User: The target is an arylesterase from Pseudomonadota: MFLKTSDAELLVTSYGDSPRTIVAHGGWVGSGELWAAPFERLSQSWRTVTYDHRGTGATRHSAPAITFDLLVGDLFRVLDALNIDTCVLAAESMGAMVALEAALRHPERFTGLVIVGGRYSGARTPARDRLVAGCRADFRATMEAFVNACTPEADCEAERAWGKLIVNRSNAVEAVQLMECVDGVDLESRLASITLPTLVLHGRQDVIAPLASSERLVELVAGSKLVVAEDAGHVPTVTRPNWVASEINAFFATPA

The starting nanobody, numbered sequentially along its chain, is: DVQLVESGGGVVQPGGSLRLSCVASGYLSDLLVVGWYRQAPGKEREKVAHIYLFGDIDYADSAKGRFTISRDESKNTVYLQMNSLRPEDTAAYYCRALTFLTFRDYWGQGTLVTVSS

All structures and binding outcomes here are computed predictions, not measurements. What does L32Y/Y52V do to the binder?

Model: Predicted binding is reduced. Originally, Leu32 in CDR1 touches the target's Ala149, and Tyr52 in CDR2 lies against the target's Val207 and Pro210. With one enlarged and the other shortened, the binder cannot be placed reliably, and neither swap can be blamed alone. The starting sequence remains the template.

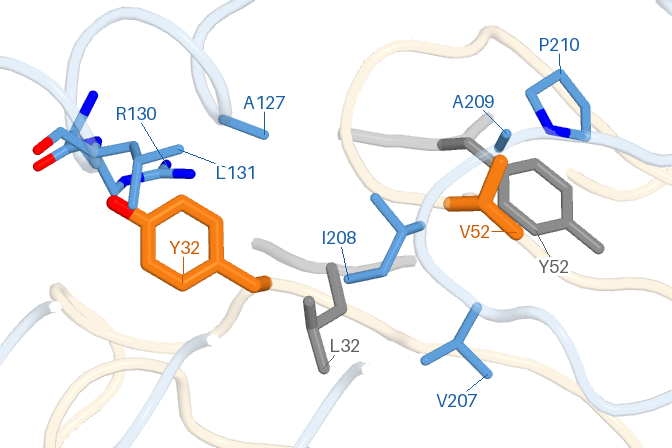
L32Y/Y52V with target residues including Leu131, Val207 and Pro210, showing old side chains in gray, new ones in orange and the target's in blue. Dashes in these pictures mark polar contacts in a single prediction; some don't hold up in repeat predictions, and the text doesn't count them.

User: What about Y27K/F54H?

Model: Predicted affinity falls, so the template stays. Tyr27 in CDR1 has no lasting contact, whereas Phe54 in CDR2 rests against the target's Arg119, Arg128 and Met179. The more polar histidine may suit that site less well, but the swaps come together and the resulting pose is uncertain.

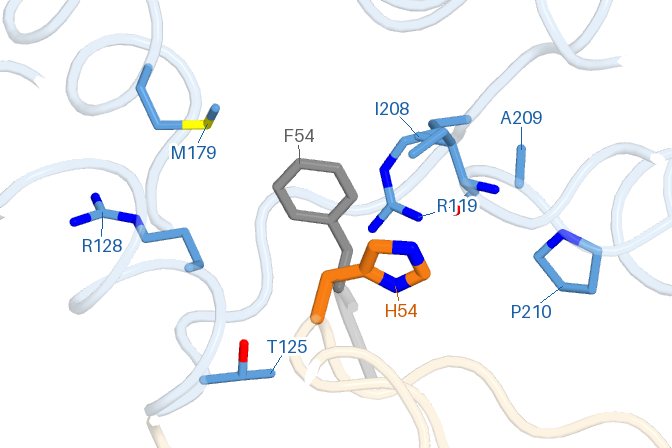
F54H overlaid on the template's pose, with target residues including Arg119, Arg128 and Met179.

User: How does Y52M fare?

Model: It is predicted to be harmful and is dropped. The model no longer settles on a binding position. Methionine is hydrophobic but flexible, and may be a poor substitute for tyrosine against the target's Val207 and Pro210.

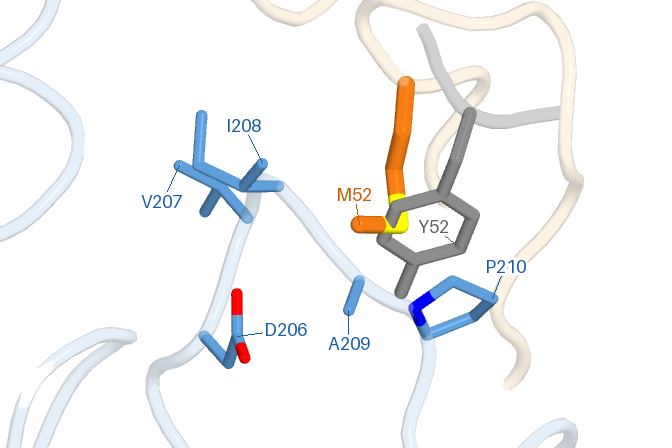
Y52M beside the target's stretch from Asp206 to Pro210.

User: And F103Q, in CDR3?

Model: This brings a large predicted gain. Phe103 has no consistent partner, but Gln103 hydrogen-bonds to the backbone of the target's Ala145 and touches Asn148 and Ala149 in the same helical region. The binder's Phe100 also gains contacts with the target's Thr142, Ala145 and Phe146. The amide offers a bond that a phenyl ring cannot, which may help seat the loop. This design becomes the template.

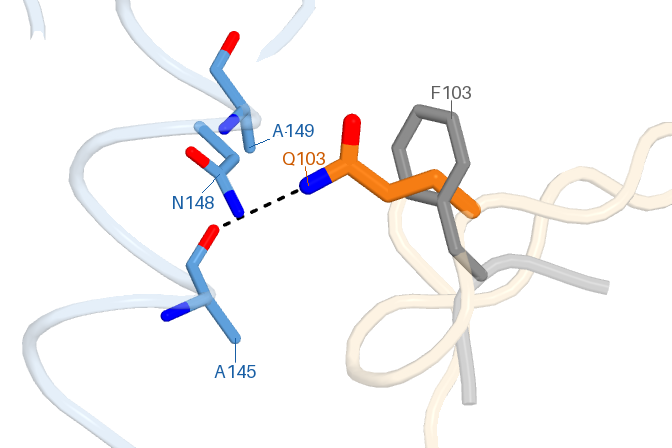
F103Q with the target's Ala145, Asn148 and Ala149.

User: What happens with V33I?

Model: Predicted binding is improved, and the swap is kept. Both side chains meet the target's Val207 from CDR1, where isoleucine's extra carbon may fill the space better. Nearby, the binder's Asp30 takes over from Ser29 against the target's Arg130 and forms a salt bridge, which may also contribute.

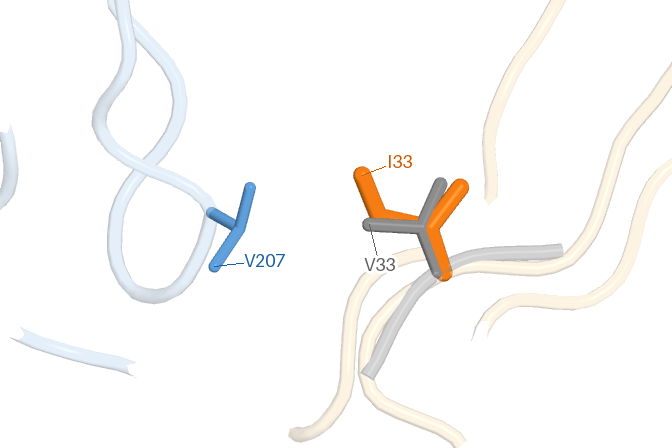
V33I with the target's Val207.

User: What does L101R do?

Model: Predicted affinity rises. Leu101 in CDR3 only grazes the target's Ala145, while Arg101 lies against the target's Thr142 and hydrogen-bonds to it. A long side chain with a polar tip seems better suited here. The binder's Ser29 also regains the target's Arg130, adding a backbone hydrogen bond, as Asp30 loses its packing there. Arg101 joins the template.

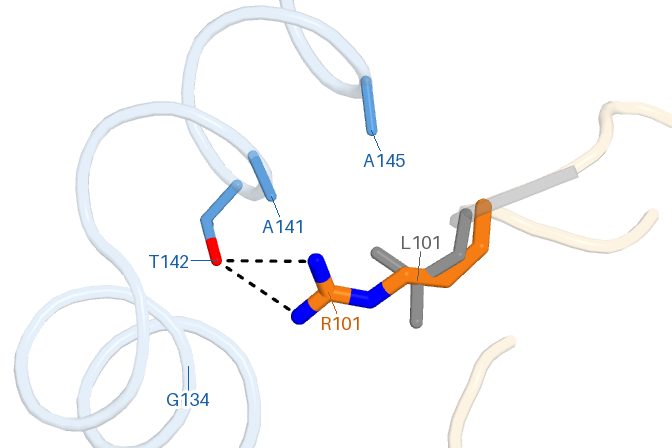
L101R with the target's Gly134, Ala141, Thr142 and Ala145.

User: How about Q103I?

Model: Predicted binding is essentially unchanged. Gln103 now hydrogen-bonds to the target's backbone at Ala145 and Ala149 and touches Asn148; isoleucine keeps only nonpolar contact with Ala149. The contacts don't explain why this is harmless, but it suggests that the earlier gain owes more to removing phenylalanine than to adding hydrogen bonds. The template keeps Gln103.

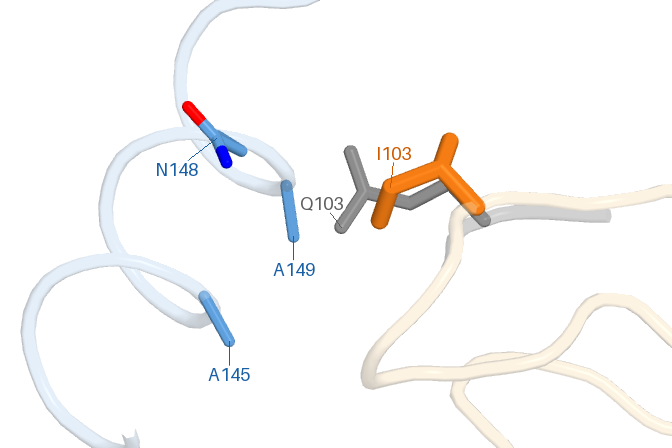
Q103I with the target's Ala145, Asn148 and Ala149.

User: And Y52F?

Model: It is predicted to destabilize the complex greatly, so Tyr52 stays. Phenylalanine retains a ring that could meet the target's Val207 and Pro210, yet no dependable pose emerges. The hydroxyl apparently matters, although tyrosine's modelled contacts include no hydrogen bond to explain why.

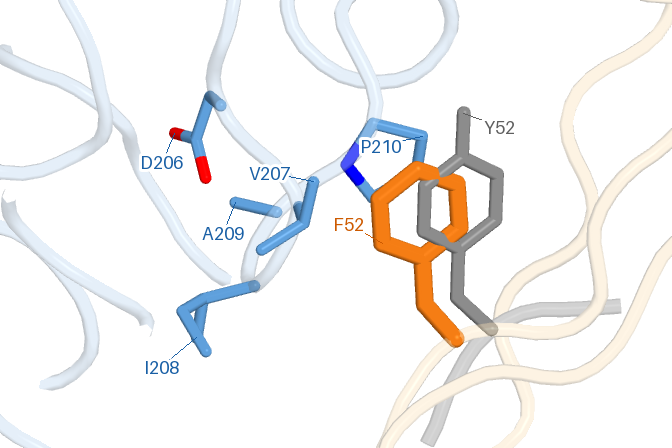
Y52F with target residues including Asp206, Val207 and Pro210.

User: What comes of L31F/I33L?

Model: This CDR1 pair is predicted to be helpful and enters the template. Leu31 has no stable contact, Phe31 just brushes the target's Ala127, and Leu33 meets the target's Val207 as isoleucine does. Elsewhere, the binder's Ser29 reaches the target's Pro126, and Leu53 gains a backbone hydrogen bond to the target's Thr125. The target's Arg130 loses its hydrogen bond and salt bridge with the binder's Ser29 and Glu73, respectively, but also escapes the like charge of the binder's Arg71. A subtle repositioning may be responsible, with neither swap separately earning the credit.

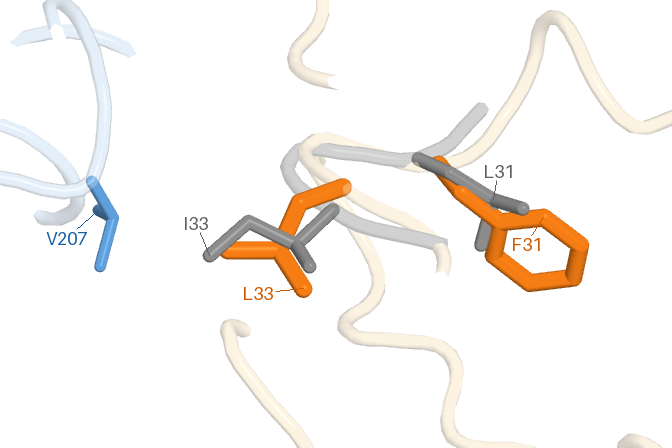
L31F/I33L with the target's Val207.

User: What is the effect of Y52N?

Model: Predicted affinity falls sharply, and the swap is discarded. The binder's placement becomes uncertain. Asparagine can hydrogen-bond, but is probably too short and polar to cover the target's Val207 and Pro210 as tyrosine does.

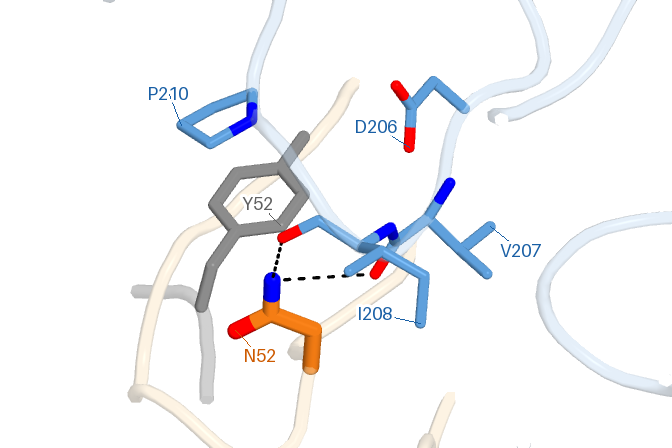
Y52N with the target's Asp206, Val207, Ile208 and Pro210.

User: How does D56F compare?

Model: It gives a large predicted loss, leaving the template as it is. Asp56 in CDR2 touches the target's Pro210, and in the starting design also forms a salt bridge with the target's Arg119. Phenylalanine yields no trustworthy pose, perhaps because this spot prefers something small or negatively charged.

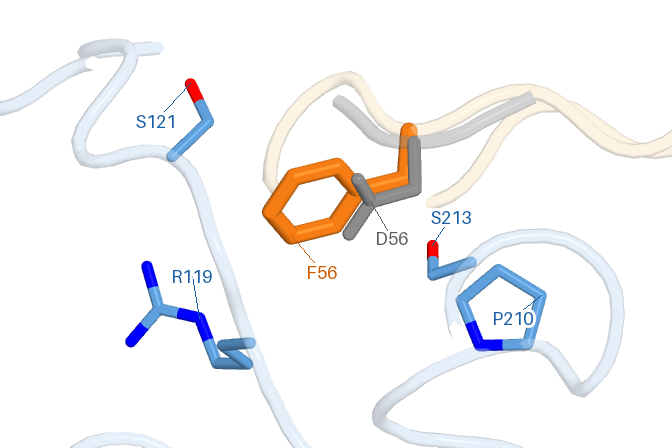
D56F overlaid on the template's pose, with the target's Arg119, Ser121, Pro210 and Ser213.

User: What about S29R/L53R?

Model: Predicted binding is greatly reduced, and neither swap is kept. Ser29 in CDR1 sits against the target's Pro126 and Arg130, while Leu53 in CDR2 touches the target's Ala127 and makes the backbone hydrogen bond to Thr125. The new design has no well-defined pose. Bulky positive side chains may crowd this arginine-bearing surface or be repelled by it, though their separate effects are unknown.

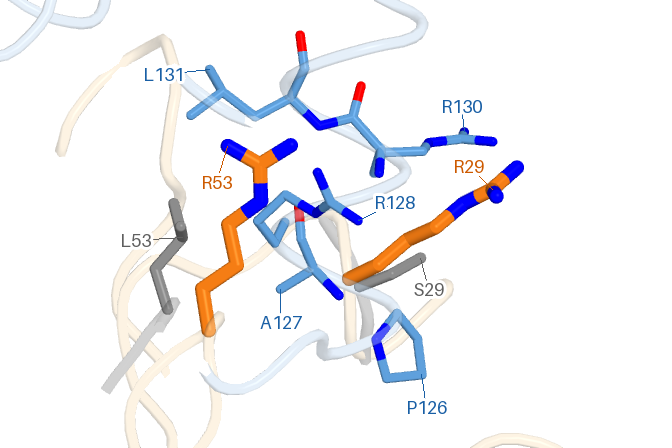
S29R/L53R overlaid on the template's pose, with target residues including Pro126, Arg128 and Arg130.

User: And L32I/F100Y?

Model: Together they are predicted to destabilize the complex, so the template stands. Leu32 touches the target's Ala149, whereas Ile32 meets its Val207 instead. Tyr100 keeps phenylalanine's contacts with the target's Leu131 and Ala145 but loses Thr142 and Phe146. The binder's Ser29 also parts from the target's Arg130, and Phe54 from the target's Leu131 and Ile208. Either the altered branching or the added hydroxyl could disturb this largely nonpolar fit.

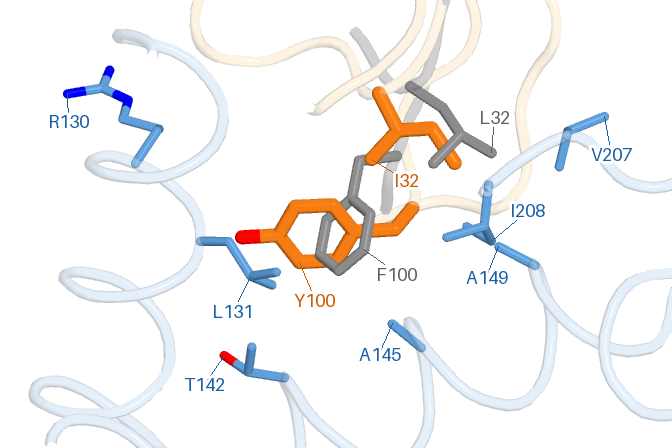
L32I/F100Y with target residues including Leu131, Thr142, Ala149 and Val207.

User: What does D56L do?

Model: It is predicted to be very harmful and is not adopted. Aspartate lies against the target's Pro210, but with leucine the binding arrangement is unresolved. Since leucine is much nearer aspartate's size than phenylalanine is, lost charge or polarity is a likelier shared cause than bulk alone.

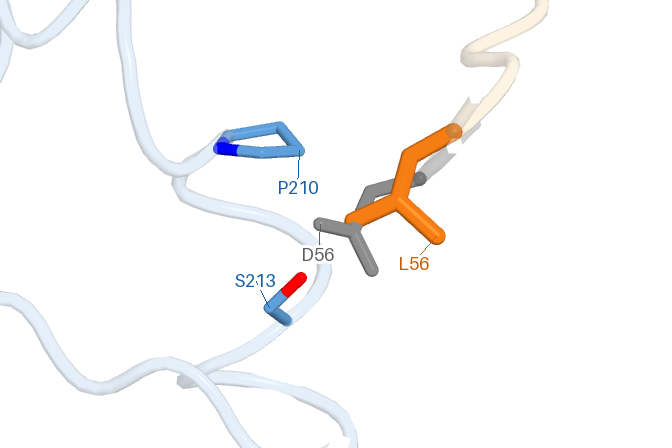
D56L with the target's Pro210 and Ser213.

User: Which design is best overall?

Model: The template carrying L31F/V33L/L101R/F103Q, whose predicted binding is greatly improved over the start and whose interface is modelled confidently: DVQLVESGGGVVQPGGSLRLSCVASGYLSDFLLVGWYRQAPGKEREKVAHIYLFGDIDYADSAKGRFTISRDESKNTVYLQMNSLRPEDTAAYYCRALTFRTQRDYWGQGTLVTVSS

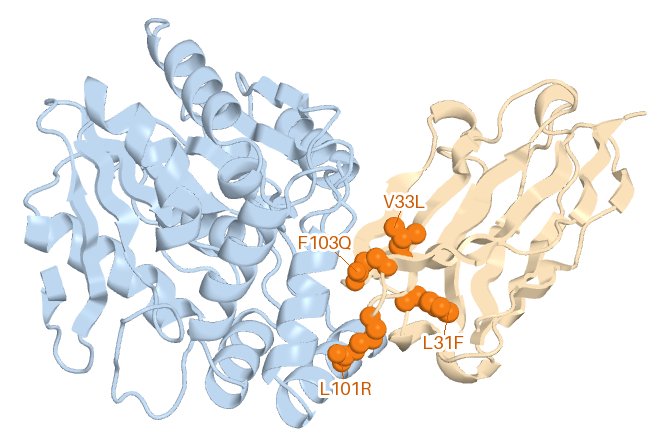
The final complex, with the target pale blue, the binder pale orange and side chains that differ from the start as orange spheres.

User: What does this target want from a binder?

Model: Along the target's Val207 and Pro210 loop, the predictions favor an aliphatic side chain at binder position 33, tyrosine specifically at 52 and aspartate at 56. Against the target's helices, they favor keeping the binder's nonpolar Leu32, Phe54 and Phe100, although these are only changed in paired swaps. In CDR3, they prefer a long hydrogen-bond donor at 101 to reach the target's Thr142, and glutamine or isoleucine over phenylalanine at 103. They disfavor replacing Tyr52, making position 56 hydrophobic, or placing arginines at both 29 and 53.